# Antibody contacts along a helix of Poly24_46580

A histidine, flanked by a tyrosine and a tryptophan from the antibody, marks the site where a designed Fv meets the UPF0235 protein Poly24_46580 of Pirellulaceae. The binding and structures described here are computer predictions, with nothing measured experimentally.

Target sequence: MIETTPRENQLIFAIHVSAGSRRNEVGGQHDGALRVAVTQAPEKGKANAAIIKLLAKTLGISKSQLEIISGDTHRRKTIAASQIDPHEIDQQLQTLSTKG

Starting design: VH: QVQLVESGGGVVRPGRSLRLSCAASGFTLSKHNMNWVRQAPGKGLEWVAYIWTTDGYAYYRDSVKGRFTISRDDSKNTLYLQMNSLRTEDTAVYYCAREERLKVGGVEGASSFDVWGLGTTVTVSS VL: DIVMTQSPLSLSVTPGEPASISCRSSQSLLFGKGNSFLDWYLQKPGHSPQLLIYLASNRFSGVPDRFSGSGSGTEYTLKISRVEAEDVGVYYCMQNRKSPLTFGQGTKLEIK

Modelled complex:
Amino acid sequence: MIETTPRENQLIFAIHVSAGSRRNEVGGQHDGALRVAVTQAPEKGKANAAIIKLLAKTLGISKSQLEIISGDTHRRKTIAASQIDPHEIDQQLQTLSTKG
Amino acid sequence: QVQLVESGGGVVRPGRSLRLSCAASGFTLSKHNMNWVRQAPGKGLEWVAYIWTTDGYAYYRDSVKGRFTISRDDSKNTLYLQMNSLRTEDTAVYYCAREERLKVGGVEGASSFDVWGLGTTVTVSS
Amino acid sequence: DIVMTQSPLSLSVTPGEPASISCRSSQSLLFGKGNSFLDWYLQKPGHSPQLLIYLASNRFSGVPDRFSGSGSGTEYTLKISRVEAEDVGVYYCMQNRKSPLTFGQGTKLEIK
Repeated sequence: MIETTPRENQLIFAIHVSAGSRRNEVGGQHDGALRVAVTQAPEKGKANAAIIKLLAKTLGISKSQLEIISGDTHRRKTIAASQIDPHEIDQQLQTLSTKG
Repeated sequence: QVQLVESGGGVVRPGRSLRLSCAASGFTLSKHNMNWVRQAPGKGLEWVAYIWTTDGYAYYRDSVKGRFTISRDDSKNTLYLQMNSLRTEDTAVYYCAREERLKVGGVEGASSFDVWGLGTTVTVSS
Repeated sequence: DIVMTQSPLSLSVTPGEPASISCRSSQSLLFGKGNSFLDWYLQKPGHSPQLLIYLASNRFSGVPDRFSGSGSGTEYTLKISRVEAEDVGVYYCMQNRKSPLTFGQGTKLEIK
């Protein structure tokens, strides 16, 4: 199960990132964080931009609605999704928490 | 055994207030999103509000927003619906319902109403 | 708001015969591949609603296998392969894809 914190029109959640993967993919969980894999190298900024793009596509929202608010560390990052329905996005995240 | 029991319904005039209670047993209420759903006489089901497991984030249907407040008391394992400025169109049986994340072949994410209370009747008449 | 539309609104069935209830949503309830956020509930006369089907096609615990759900996107169907007297009541679809959560109008099932 993905740990989520709702606010009005906003949802806070964690991701566990693998950079330099063979393919982009979203699914599964690690210690309450959603697993996210991107093909971009772990170089500063490149992986983060790819993560936001992939999450936006996966959740059906715009990139401007997503922000990494902490955890510029390699693996675990905290994401804020804004201008969204928290109940909707939480259900999507929980659906994604198992590998499909 | 898991159970939800509502109370606090009654007959009141428009503009008055009521507080509904929903006592939970057999599970920890604060570990589930909780909902109020109502049913006007001879009509279908209408979702009213939910309250989130953590932080008590709440969301309301437009027609009750600003008048109704969903809350819970974790020490009493009880959900509440404070209904202010009642209108005749609020007349209904009110159910509380537990959300559960149901699995499909190990997939989580379905938030369905797996346990319903018995209902309590609110009549708002002029 | 996502509008849920059921048909028929009323159904009279001979015991042992099949029944079919349709539910259409004003927006897609699909997320990803095959995840449709659509539940079916039964409210028996004088009782609270009870969950029958979740995620469009999955029977809730204790629901007889004569109940089945299907559909995707905006169109969903509940089928009862052989109607029994205990199946009498009002059937509701509900979407939990987006807030506010919304129900269909209900389909009343009666025995002939």

Antibody residues carry the prefix H: or L: for the heavy or light chain, and target residues carry none. Numbering runs sequentially along each chain.

The histidine, H87, lies in a helix that also presents E88, D90, Q91, Q94, T95 and T98. CDR-H3, CDR-L1 and CDR-L3 gather around this helix, while CDR-H2 extends to a strand at P6 and R7. Each trial mutates the template, the best design so far, and is judged against it.

## The two sides of the helix

Trial 1 makes H:R101→N in CDR-H3, replacing an arginine that rests against M1 and Q94 and forms a salt bridge with D90. Owing to this mutation, the predicted complex weakens greatly. No reliable pose emerges, but asparagine is plausibly too short and polar to cover the same surface.

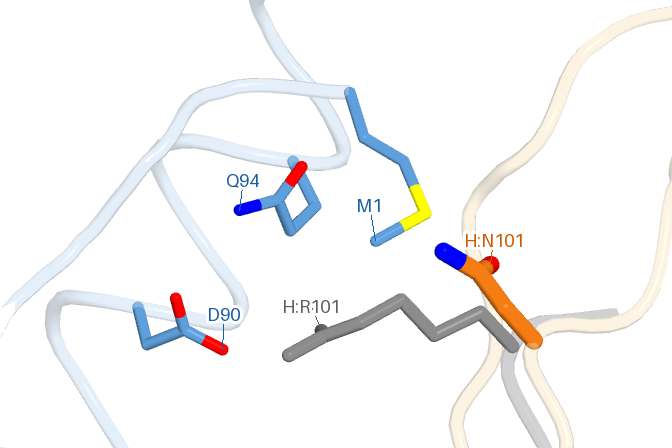
H:R101→N is shown near M1, D90 and Q94, with the old side chain gray, the new one orange and target residues blue. Throughout, dashed lines are the polar contacts of just the one model drawn; some don't hold up in repeat predictions, and the text doesn't count them.

Trial 2 makes L:R97→K in CDR-L3, where arginine pairs with E88. The direction of predicted binding is upward, and the variant becomes the template. Lysine keeps the salt bridge, and neighbouring L:K98 gains its own to E88. The slimmer cation may let the loop settle more comfortably.

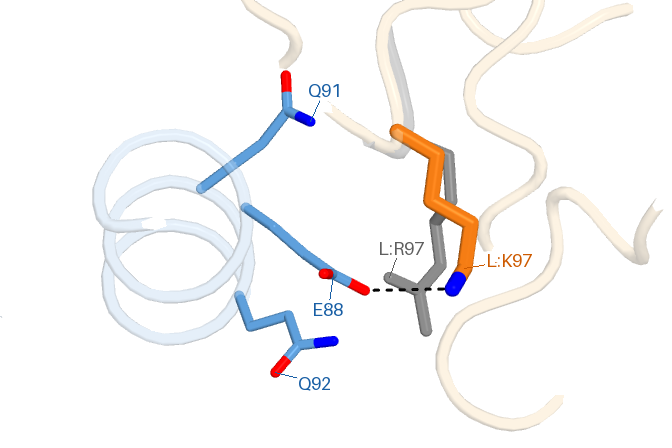
L:R97→K is shown with E88, Q91 and Q92.

Trial 3 makes L:F37→E in CDR-L1, exchanging a ring that lies against Q91. The bottom line is much poorer predicted binding. Glutamate only grazes Q91, L:F31 leaves L96, and the L:K98 salt bridge disappears, although CDR-L3 gains contacts with H87. Lost aromatic packing and added negative charge beside an acidic helix are both likely costs.

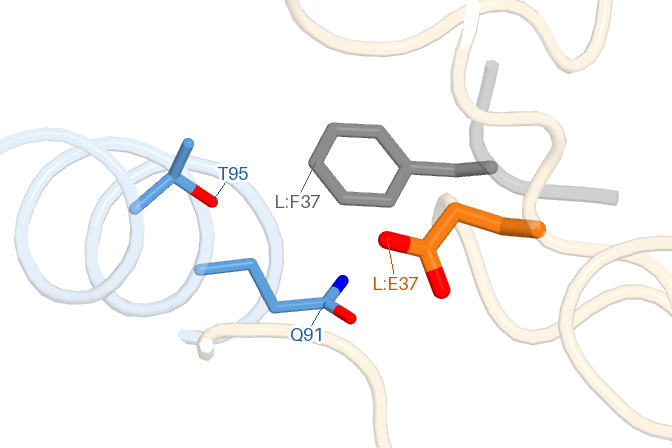
L:F37→E is shown with Q91 and T95.

Trial 4 combines H:Y50→P + H:R101→F, at residues that contact H87 and Q94, respectively. When the pair enters the template, modelled binding declines steeply, and the antibody cannot be placed with confidence. Proline could distort the backbone supporting CDR-H2, but this trial does not separate the mutations.

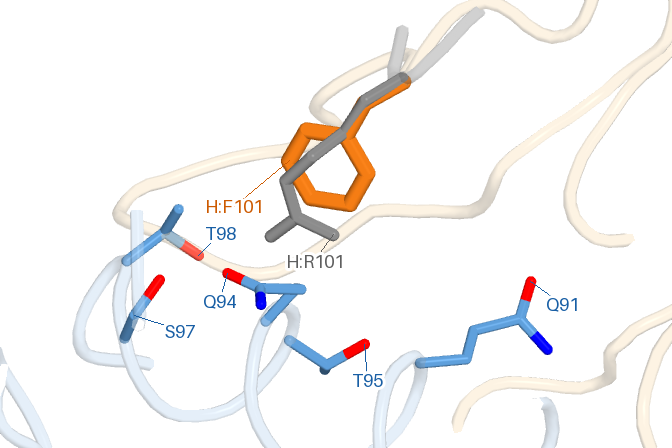
H:R101→F, laid onto the earlier design's pose, appears with Q91, Q94, T95 and T98.

Trial 5 makes L:K97→R + L:S99→R. The lysine pairs with E88, while the serine hydrogen-bonds to D85 through backbone and side chain. With these mutations, the computed complex weakens severely and has no dependable pose. Undoing trial 2 probably contributes, and arginine may also be too large for the serine's close approach to D85.

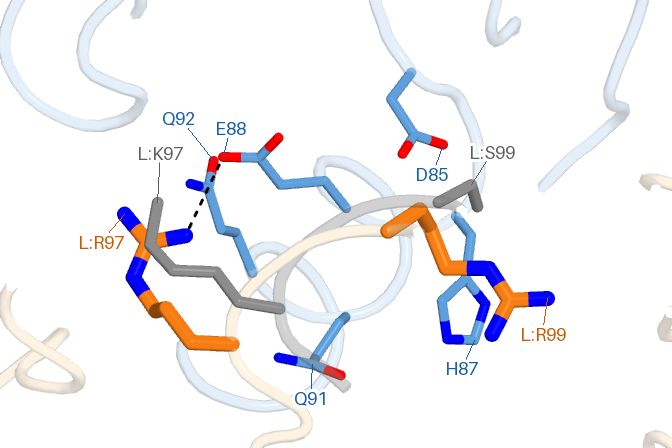
L:K97→R + L:S99→R is shown with D85, H87 and E88.

## The surface from Q91 to T98

Trial 6 makes H:R101→L, where the template's arginine leans on Q94. Predicted binding moves downward. Leucine retains Q94 and hydrogen bonds appear elsewhere, but H:Y57 loses E8 and P86, and L:K97 loses its salt bridge. The shorter, branched side chain may seat the antibody differently, at a cost to distant contacts.

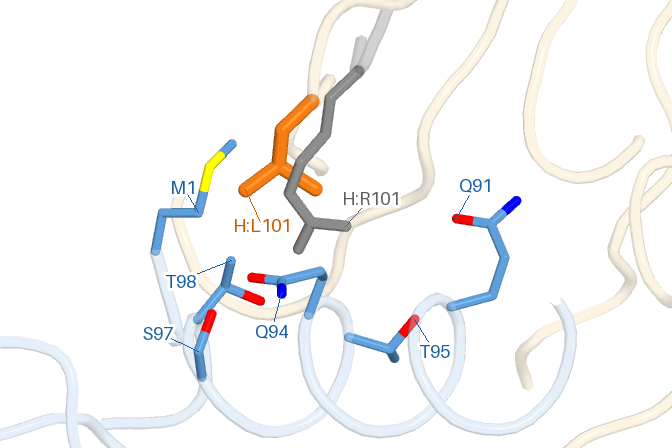
H:R101→L is shown with M1, Q94, T95 and T98.

Trial 7 makes L:F31→L + L:N96→L. The phenylalanine spans Q92, T95 and L96, and the asparagine's backbone hydrogen-bonds to Q91. The net prediction is far poorer binding. L:L31 reaches only Q92, L:L96 merely brushes H87 and Q91, and L:K97 touches E88 without a salt bridge. Either mutation could be responsible, since each loosens contact with the helix.

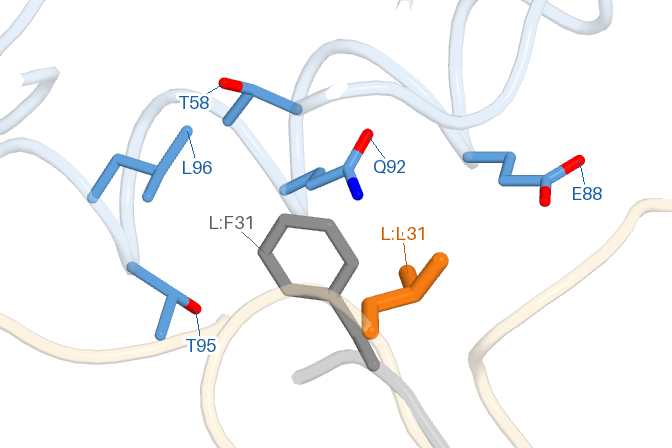
L:F31→L is shown with Q92, T95 and L96.

Trial 8 makes H:E108→Q in CDR-H3, where glutamate hydrogen-bonds to T98. Once it is introduced, predicted binding improves, and the mutation joins the template. Glutamine only skims M1, Q94 and T98. Elsewhere, L:N96 and L:L101 engage H87, while the H:D55–R7 and L:K97–E88 salt bridges lapse. Removing negative charge may suit this acidic site, although the local contacts do not explain the gain.

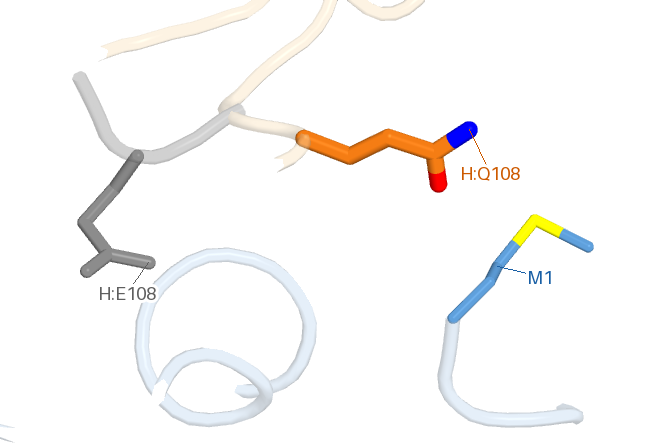
H:E108→Q appears near M1, with the old binder laid onto the new pose.

Trial 9 makes H:R101→Y + L:F37→Y. The arginine now scarcely reaches Q94, while the phenylalanine covers Q91 and T95. As a result of the pair, the modelled complex weakens. Yet H:Y101 hydrogen-bonds to the backbone of Q94 and T95, and L:Y37 keeps Q91 while bonding to T95. The contacts leave the decline unexplained, though stripping water from hydroxyl groups can cost more than their new bonds return.

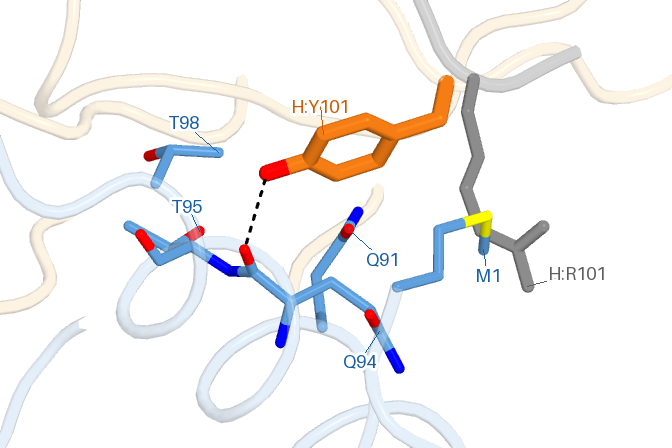
H:R101→Y is shown with M1, Q94, T95 and T98.

Trial 10 makes L:N96→F, at a residue whose backbone now bonds to H87 and Q91. The predicted direction for binding is downward. Phenylalanine lies against Q91 without those bonds, and polar contacts gained elsewhere do not compensate. Together with the leucine of trial 7, this suggests that hydrophobic bulk displaces the backbone here.

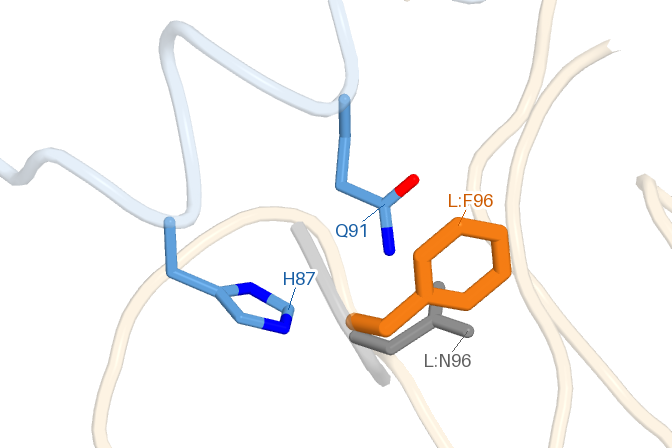
L:N96→F is shown with H87 and Q91.

## The strand beside CDR-H2

Trial 11 makes H:Y57→W + H:R101→Y. The original tyrosine covers P6, R7 and P86, and the arginine grazes Q94. On balance, computed binding is poorer. Tryptophan meets the same partners, and H:Y101 contacts M1 and Q94 and hydrogen-bonds to D90. However, L:N96 and L:L101 release H87, which may outweigh the salt bridges regained at E88. Neither mutation is isolated.

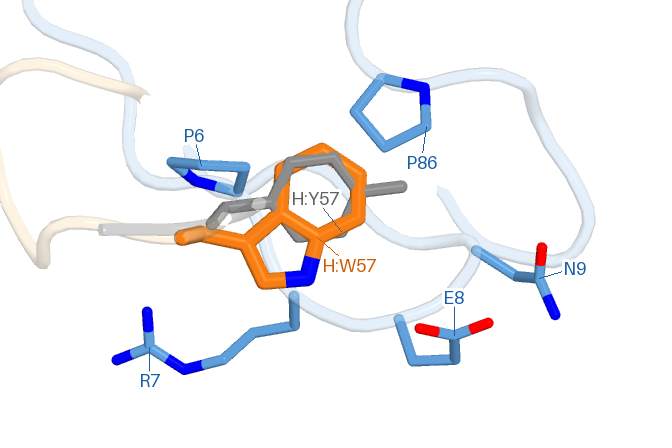
H:Y57→W is shown with P6, R7 and P86.

Trial 12 makes H:T54→Q, where threonine lightly touches T4, T5 and P6. When glutamine is introduced, predicted binding holds about steady, and the template is retained. The new side chain brushes only T4, and H:V107 leaves T98. This position seems too peripheral to contribute much.

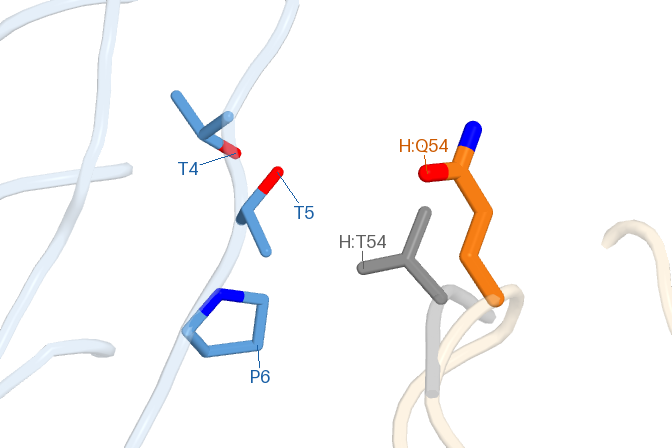
H:T54→Q is shown with T4, T5 and P6.

Trial 13 makes H:T54→G, removing the side chain that brushes those same residues. With this mutation, the predicted complex stays about as stable as before, and threonine remains in the template. Glycine has no persistent contact, while H:Q108 gains Q94 and H:V107 again loses T98. The side chain at H:54 appears dispensable.

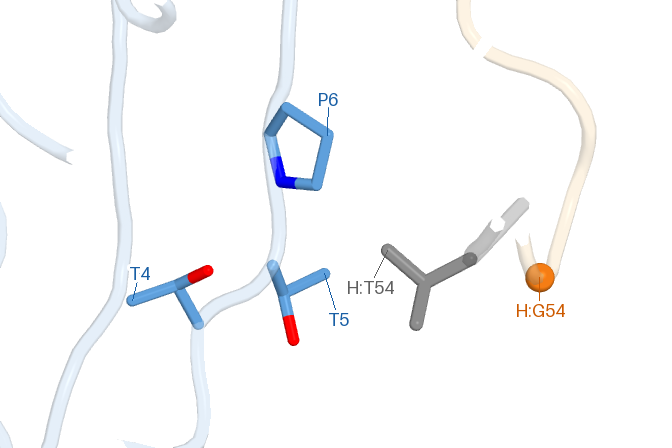
H:T54→G is shown with T4, T5 and P6.

## The acidic residues around H87

Trial 14 makes L:K97→R, where lysine now only skirts H87 and E88. Expected binding shifts downward. Arginine restores the E88 salt bridge and H:D55 regains R7, but L:N96 and L:L101 lose H87. Consistent with trial 2, the broader guanidinium group seems to suit this loop less well, even when its charge is paired.

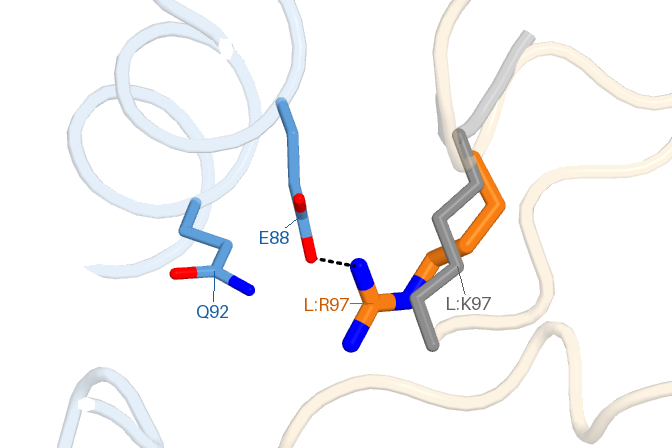
L:K97→R is shown with E88 and Q92.

Trial 15 makes L:S99→N, replacing the serine whose backbone and hydroxyl bond to D85. The upshot is far poorer predicted binding, with no trustworthy pose. As with arginine in trial 5, a larger side chain probably cannot reproduce this compact geometry, despite being able to donate hydrogen bonds.

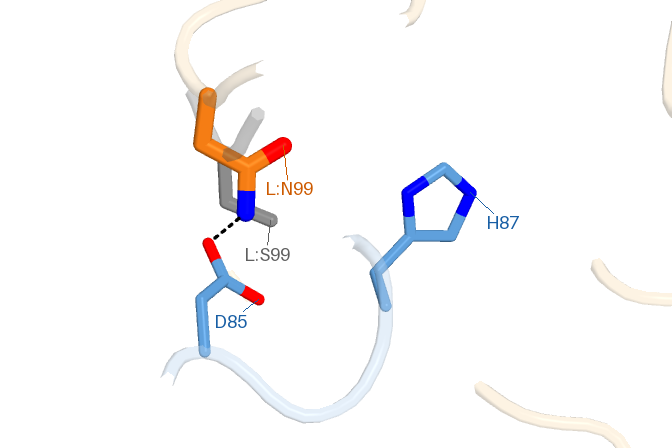
L:S99→N is shown with D85 and H87.

Trial 16 makes H:N33→K + H:R101→F. The CDR-H1 asparagine has no lasting target contact, and the arginine hardly meets Q94. When both mutations are introduced, predicted binding improves, and the variant becomes the template. H:K33 forms a salt bridge with D90, while H:F101 spreads across M1, Q94, T95 and T98. H:K103 also reaches T98, and H:V107 moves from there to L96 and K99. The pair appears to divide the starting arginine's roles of charge pairing and packing, although neither mutation can be credited alone.

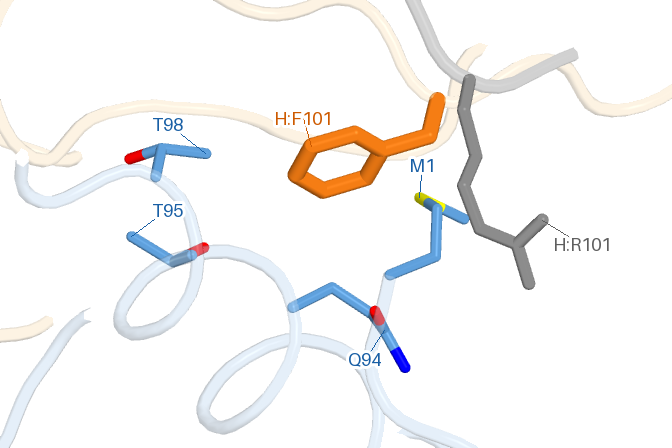
H:R101→F is shown with M1, Q94, T95 and T98.

## The interface as a whole

The best design carries L:R97→K + H:E108→Q + H:N33→K + H:R101→F and is predicted to bind far better than the starting antibody, in a confidently modelled pose.

Final design: VH: QVQLVESGGGVVRPGRSLRLSCAASGFTLSKHKMNWVRQAPGKGLEWVAYIWTTDGYAYYRDSVKGRFTISRDDSKNTLYLQMNSLRTEDTAVYYCAREEFLKVGGVQGASSFDVWGLGTTVTVSS VL: DIVMTQSPLSLSVTPGEPASISCRSSQSLLFGKGNSFLDWYLQKPGHSPQLLIYLASNRFSGVPDRFSGSGSGTEYTLKISRVEAEDVGVYYCMQNKKSPLTFGQGTKLEIK

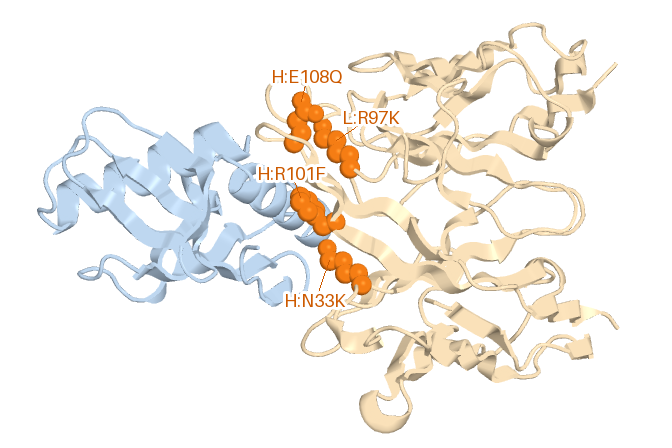
The final complex shows the target in pale blue, the binder in pale orange and side chains that differ from the start as orange spheres.

The predictions favor a binder that encloses H87 and follows its helix with aromatic side chains. H:Y50, H:W52 and L:L101 surround the histidine, H:Y57 covers the adjacent strand, and L:F31 and L:F37 cover Q91, Q92, T95 and L96 between them. Phenylalanine at H:101 is favored in combination with lysine at H:33, which supplies a countercharge for D90.

Among polar residues, the predictions prefer serine at L:99 against D85, asparagine at L:96 with its backbone bonded to H87 and Q91, lysine over arginine at L:97, and glutamine over glutamate at H:108. H:54 tolerates both glycine and glutamine. They disfavor an acid at L:37, larger residues at L:99, hydrophobic bulk at L:96, and asparagine or leucine at H:101, as well as both tested combinations with tyrosine there. Salt bridges at E88 or R7 appear to be a poor exchange for the light chain's hold on H87.